Q: The target is a bacterial polymerase beta nucleotidyltransferase domain-containing protein, possibly just one domain of it: MRIVTTQYVGQLKTDPLPGDKTTLEDRSLAQITAILAEAFQDKSCSFYLFGSRATGTNNPVSDFDIAIETADDISGELSLAREHLEESNIPYIVDLVDLQATSSEFASKVQQEGFVLWRN

The starting antibody Fv has heavy (HC) and light (LC) chains, each numbered sequentially: VH: EVQLVESGPALVKPTQTLTLTCSFSGFSLEDAFQIVSWIRQPPGKALEWLALIFFNGVGYYITYSSSLKTRLTISKDTSKSQVVLTMTNMDPVDTATYYCARTGIDIGSMKYKMQLWGRGTLVTVSS VL: QPVLTQPPSASGTPGQRVTISCSGSSSNIGSAQISWYQQVPGTAPKLLIYGNDDRPSGVPDRFSGSKSATSASLAISGLQSEDEADYYCAAEQFNRDIYTVFGGGTKLTVL

Here is the predicted structure of the unmutated complex.
Amino acid sequence: MRIVTTQYVGQLKTDPLPGDKTTLEDRSLAQITAILAEAFQDKSCSFYLFGSRATGTNNPVSDFDIAIETADDISGELSLAREHLEESNIPYIVDLVDLQATSSEFASKVQQEGFVLWRN
Amino acid sequence: EVQLVESGPALVKPTQTLTLTCSFSGFSLEDAFQIVSWIRQPPGKALEWLALIFFNGVGYYITYSSSLKTRLTISKDTSKSQVVLTMTNMDPVDTATYYCARTGIDIGSMKYKMQLWGRGTLVTVSS
Amino acid sequence: QPVLTQPPSASGTPGQRVTISCSGSSSNIGSAQISWYQQVPGTAPKLLIYGNDDRPSGVPDRFSGSKSATSASLAISGLQSEDEADYYCAAEQFNRDIYTVFGGGTKLTVL
Repeated sequence: MRIVTTQYVGQLKTDPLPGDKTTLEDRSLAQITAILAEAFQDKSCSFYLFGSRATGTNNPVSDFDIAIETADDISGELSLAREHLEESNIPYIVDLVDLQATSSEFASKVQQEGFVLWRN
Repeated sequence: EVQLVESGPALVKPTQTLTLTCSFSGFSLEDAFQIVSWIRQPPGKALEWLALIFFNGVGYYITYSSSLKTRLTISKDTSKSQVVLTMTNMDPVDTATYYCARTGIDIGSMKYKMQLWGRGTLVTVSS
Repeated sequence: QPVLTQPPSASGTPGQRVTISCSGSSSNIGSAQISWYQQVPGTAPKLLIYGNDDRPSGVPDRFSGSKSATSASLAISGLQSEDEADYYCAAEQFNRDIYTVFGGGTKLTVL
């Protein structure tokens, strides 16, 4: 059994067996996605992983940067999601970014370079 | 050890519905970000991607080729480690070898690695 | 749907360096990850390059990939007779627009 925190940290150029076994990172990202899906279940949103993990420059303790694409006011849903993430056992810092509060240039870059996690 | 094997009919008549099964081992579709795709290749011609499915932590994300989406349905049977492709209204031009493949994702770099392919199954569409 | 164009054929002699091009547009190559596949007739494709320029374990370093805004290239150095095969590029994208598209393929002959 491969321990999630040992050899596969997501910055390797050559992947010994990528995607053959679930890692702590994979399970954490799935749990993050589930928390977000529940908090935003009544909103029309898309979620993107972006930042160093999406560009391959992260290290083992890097944050998960999650962008939210929506036309809705999500201030309440953001507060709820952040609270649930803090209360969770996820061993990473999770940063949530509402793309409406960013420049159009930044939002476009995230939509082009990010990985789509979920759409409602 | 990770393996994928395609199965289905070798011969289909025009207008019939094709059902193909991808049976796999060494991973579960209930594990997040295990992407299974269907690809076909007509004899002597290029590869053509058809559809994919994966679990994202909440539910199953499914996408189809835009040119064929009205004819394609992908589904799963996680208890049997199977992905099923259904293609309606078959025509002789759909004669091809059909492959299933798994894409792994390096979450740290988000690089996609479609390394694991089944051997393929030839489907001939003829009267 | 995006189109990726490859030359239908390429050739070289043993020991040479050969490049195979994959042409598209900034809208389909620029935001996508490029992968390359080798296919010996009668077999499934074998992944040579993923993530634009990475090799899976077991693929020799004489295979290399590169990408620009509108095109990609597979380079094969030290050409060997067993390199005679069909080669496909693919563009893969899991961002806002999810798709995978393959090029038309290039038949490489080793002279």

A: All structures and binding effects here are computed predictions, not measurements.

Q: HC N56, in CDR-H2, hydrogen-bonds to the backbone of target L117. Would N56T make the binder better?

A: Probably, yes, so it becomes the template, the design to beat. In a shifted pose, T56 packs against target L117 and W118, its backbone hydrogen-bonds to target T33, and HC Y61 gains packing nearby. Threonine's methyl group may suit this hydrophobic strand.

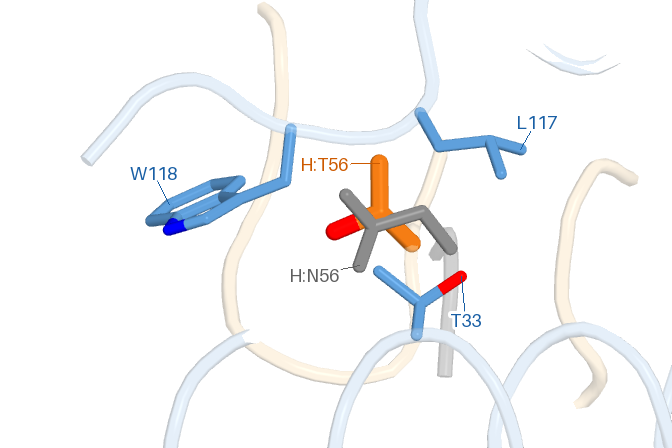
HC N56T beside target T33, L117 and W118, with the old side chain gray, the new one orange and target residues blue. Throughout, dashed lines are the polar contacts of just the one model drawn; the discussion ignores those that don't recur across predictions.

Q: HC D31, in CDR-H1, forms a salt bridge with target R27. Is the D31Q variant worse at binding than the template?

A: No, they're predicted to be comparable, and the template stays. Glutamine finds no lasting partner, but the pose shifts and CDR-H3 gains packing while CDR-H1 loses contacts. These changes may cancel out.

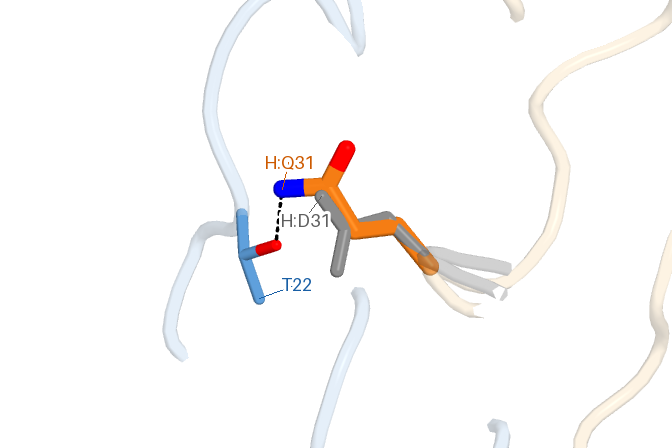
HC D31Q near target T22, with the old binder laid onto the new pose.

Q: HC I105, in CDR-H3, rests against target F115. What does I105M do to affinity?

A: It sharply lowers predicted affinity, and is dropped. No reliable pose emerges, so the cause is uncertain. Methionine is also hydrophobic, which suggests that isoleucine's compact, branched shape matters.

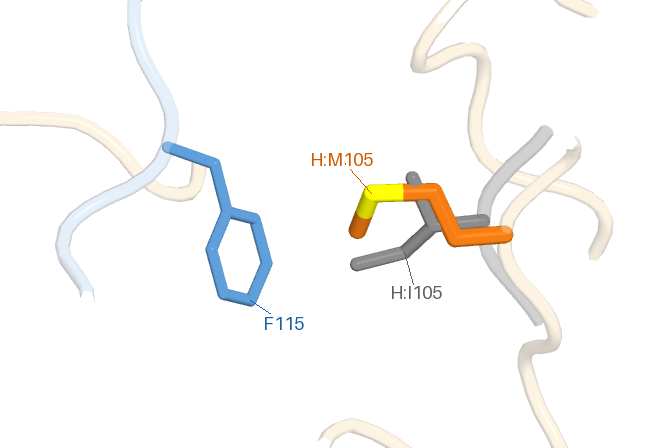
HC I105M and target F115, with the variant laid onto the earlier design's pose.

Q: HC F54, in CDR-H2, also leans on target F115. Does F54E represent an improvement in binding?

A: No, it's a large predicted regression, and the complex can't be modelled with confidence. Losing the ring probably breaks up the hydrophobic cluster around target F115, where a charge would also be costly to bury. F54 stays.

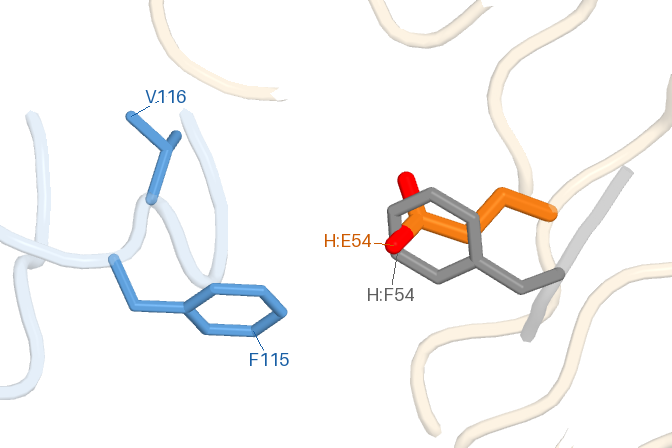
HC F54E beside target F115 and V116.

Q: HC G57, in CDR-H2, just grazes A30 and A34 on a target helix. What's G57I likely to do to binding?

A: Likely diminish it greatly, so glycine stays. There is no trustworthy pose to inspect, but isoleucine may crowd the helix or prevent a backbone turn that glycine allows.

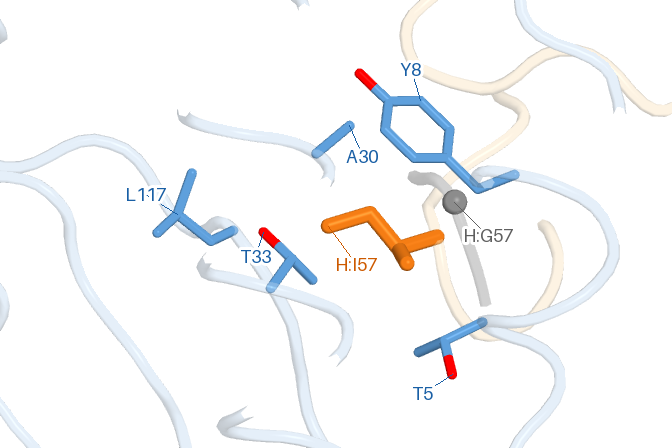
HC G57I with target T5, Y8, A30, T33 and L117.

Q: LC N95, in CDR-L3, packs against target Q112 and hydrogen-bonds to its backbone. Quick sanity check on N95S: gain, loss, or wash?

A: A predicted gain, and the new template. Serine keeps those contacts and adds hydrogen bonds to the target's Q111 backbone and, through its own backbone, to target R119. Its smaller side chain may let the loop settle closer. The pose shifts, with HC T56 trading its bond to target T33 for one to the L117 backbone.

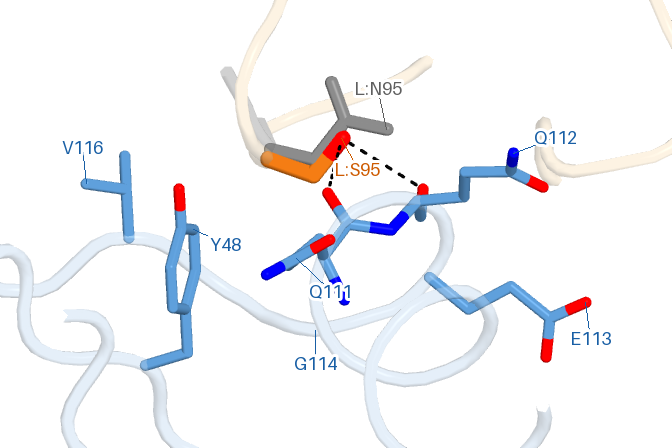
LC N95S among target Y48, Q111, Q112, E113, G114 and V116.

Q: HC I107, in CDR-H3, nestles against target E25, D26, L29 and F64. Would I107V make the binder better?

A: Probably not; it looks worse, and isn't kept. Of those partners, valine retains only F64. One carbon shorter, it seems unable to span the space between that ring and the target helix.

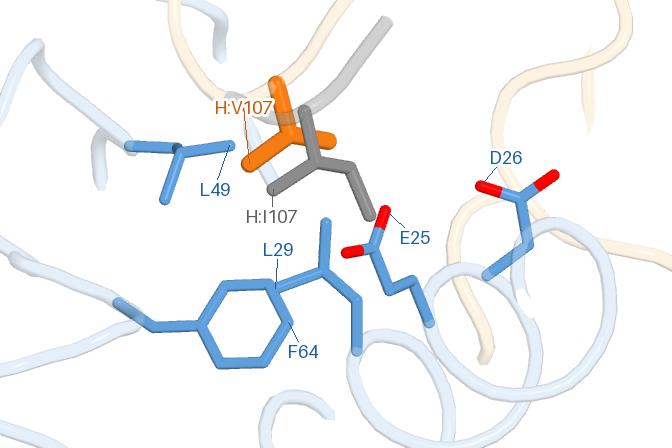
HC I107V with target E25, D26, L29, L49 and F64.

Q: Next door, HC G108 has no consistent contact with the target. Is the G108R variant worse at binding than the template?

A: No, it's predicted to be better, and becomes the template. As the pose adjusts, arginine lies against target E25 and forms a salt bridge with it. A long, positive side chain apparently takes advantage of an acidic partner that glycine cannot reach.

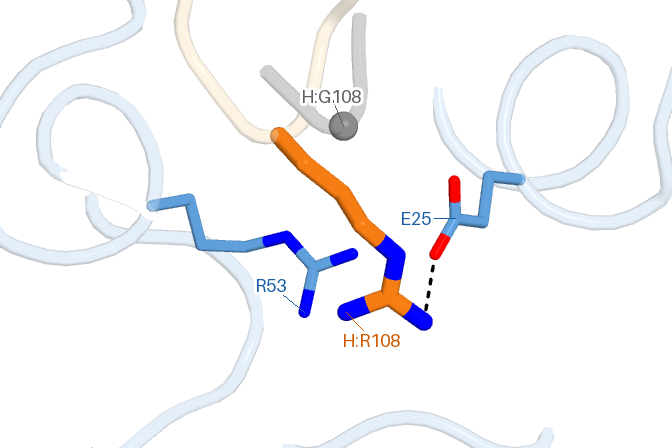
HC G108R near target E25 and R53.

Q: HC G104, in the same loop, also lacks a stable target contact. What does G104E do to affinity?

A: It lowers predicted affinity, so glycine stays. Glutamate finds no partner either. The shifted pose gives HC R108 a salt bridge with target D63, but brings HC D31 near the like-charged target D20. That repulsion or altered loop geometry could contribute, though the contacts don't settle it.

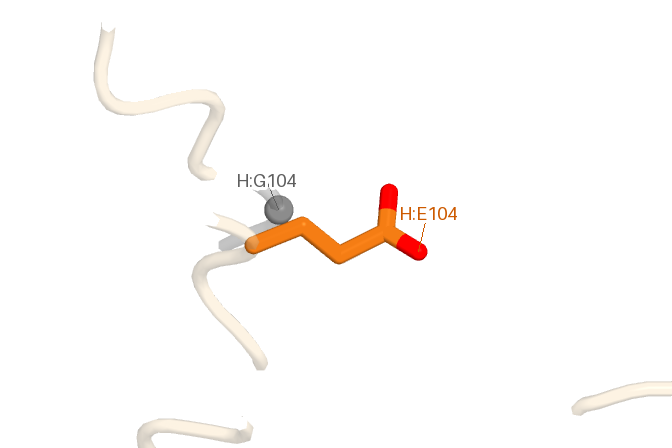
HC G104E, with no target residue close enough to be drawn.

Q: LC D97, in CDR-L3, makes no persistent contact with the target. Does D97K represent an improvement in binding?

A: No, it's a severe predicted regression, with no dependable pose, and is discarded. Direct contacts don't explain it. Reversing the charge beside LC R96 might disturb the loop or repel target R119.

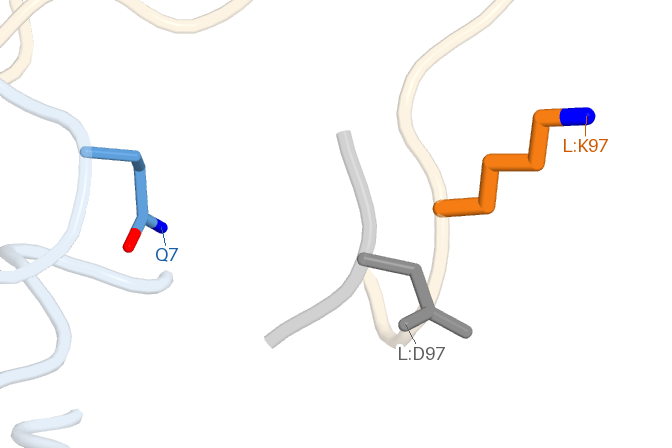
LC D97K with target Q7.

Q: HC F54 packs on target F115. LC R96 forms a salt bridge with target E69, touches Q111, and uses its backbone to hydrogen-bond to Q111 and R119. What are HC F54A and LC R96W together likely to do to binding?

A: Likely diminish it a great deal, so neither is kept. Alanine loses hold of target F115, while tryptophan keeps the Q111 contacts but gives up E69 and R119. Removing the F54 ring again accompanies a large loss, but the blame can't be divided between the substitutions.

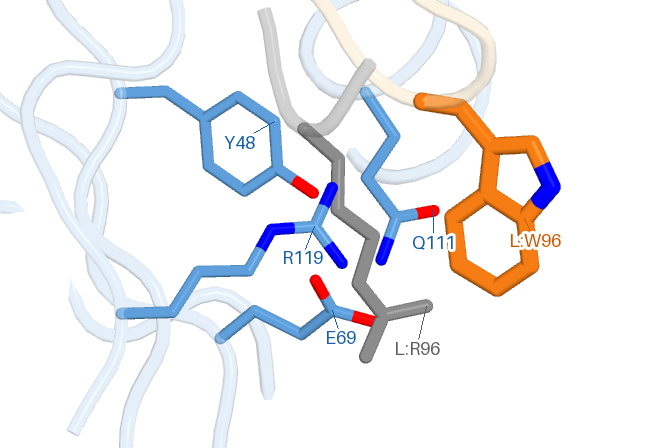
LC R96W with target Y48, E69, Q111 and R119.

Q: In CDR-H2, HC V58 touches target T33, A34, A37 and W118, while HC Y61 packs on target V116 and W118 and hydrogen-bonds to the R119 backbone. V58A with Y61F: gain, loss, or wash?

A: A predicted gain, and both enter the template. Alanine keeps only target T33 and W118. Phenylalanine gives up the hydrogen bond but packs against target R119 as well as V116 and W118. Trimming these side chains may let the loop seat more comfortably in the shifted pose, though neither can be credited alone.

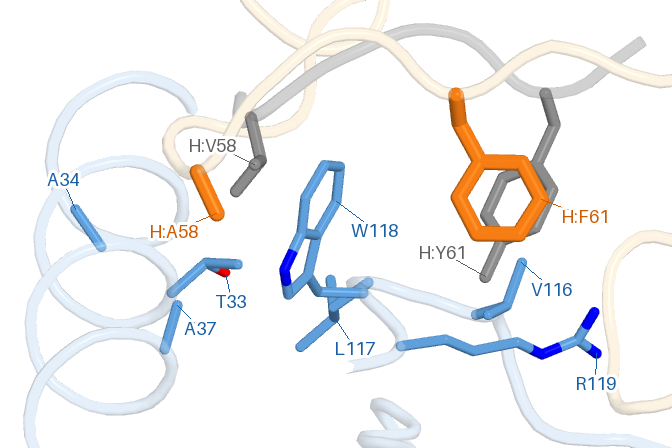
HC V58A and Y61F with target T33, A34, A37, V116, L117, W118 and R119.

Q: LC F94, in CDR-L3, lies against target F115 and pairs backbone to backbone with V116. Would F94T make the binder better?

A: Probably not; it looks unchanged, and the template stands. Threonine preserves both interactions and adds a hydrogen bond to the target's G114 backbone. Its loop neighbors gain contacts, while HC I107 and LC S31 lose some. The backbone pairing may matter more here than the ring.

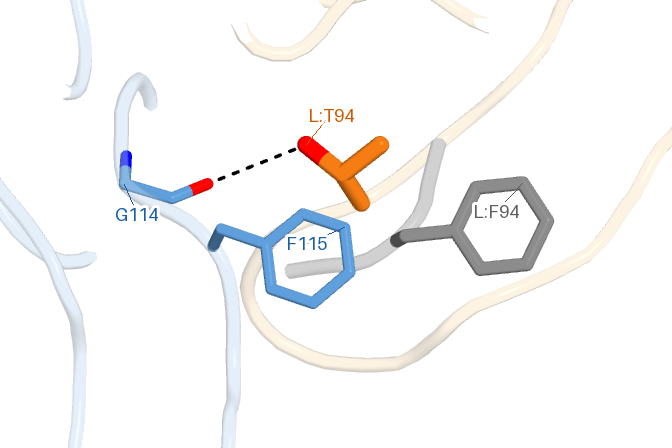
LC F94T beside target G114 and F115, with the old binder laid onto the new pose.

Q: In the current template, LC D97 only brushes target R119. Is the D97E variant worse at binding?

A: No, they're comparable in the predictions, so aspartate stays. Glutamate makes the same faint contact. Given the result with lysine, charge seems to matter more here than exact length.

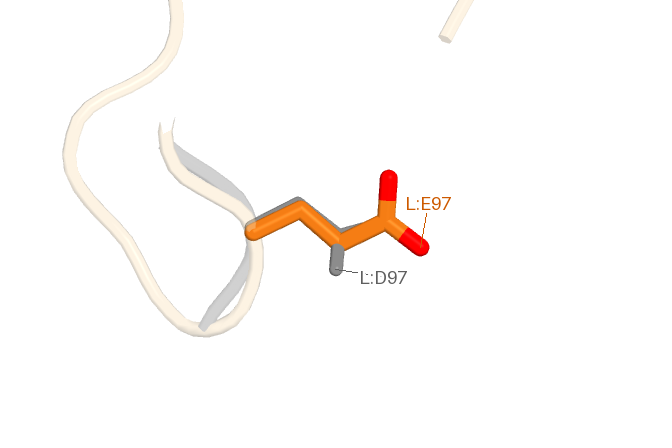
LC D97E, with no target residue near enough to be shown.

Q: Which design is best overall?

A: The one carrying HC N56T, V58A, Y61F and G108R with LC N95S. It has a confidently modelled interface and is predicted to bind far better than the start: VH: EVQLVESGPALVKPTQTLTLTCSFSGFSLEDAFQIVSWIRQPPGKALEWLALIFFTGAGYFITYSSSLKTRLTISKDTSKSQVVLTMTNMDPVDTATYYCARTGIDIRSMKYKMQLWGRGTLVTVSS VL: QPVLTQPPSASGTPGQRVTISCSGSSSNIGSAQISWYQQVPGTAPKLLIYGNDDRPSGVPDRFSGSKSATSASLAISGLQSEDEADYYCAAEQFSRDIYTVFGGGTKLTVL

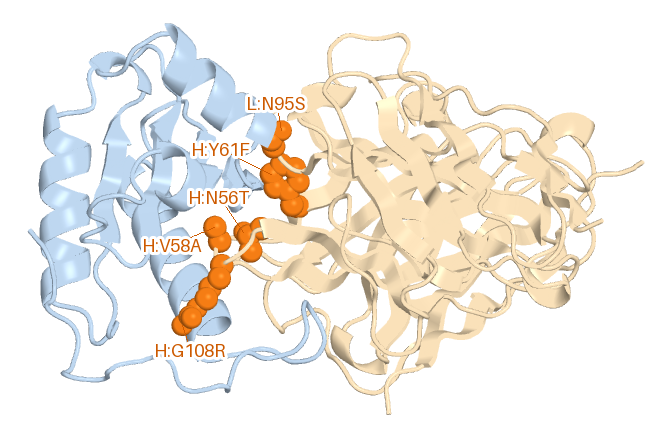
The whole final complex, with the target pale blue, the binder pale orange and side chains that differ from the start as orange spheres.

Q: What does this target want from a binder?

A: The predictions favor a hydrophobic cluster around target F115, built from HC F33, F54, I105 and Y112, with the ring at 54 and the branched shape at 105 preserved. Along the rest of that strand, they favor threonine at HC 56 and the pairing of alanine at 58 with phenylalanine at 61. HC 107 does better with isoleucine's reach toward target L29 and F64, and HC 108 with a long, positive side chain facing target E25.

In the light chain, they favor backbone pairing between position 94 and target V116, a small hydrogen-bonding residue at 95, and an acid at 97. LC R96 bridges to target E69, though its own contribution is not isolated.

They weigh against bulk at HC 57, acids at HC 54 or 104, methionine at HC 105, shortening HC 107, and a positive charge at LC 97, even though that position hardly meets the target.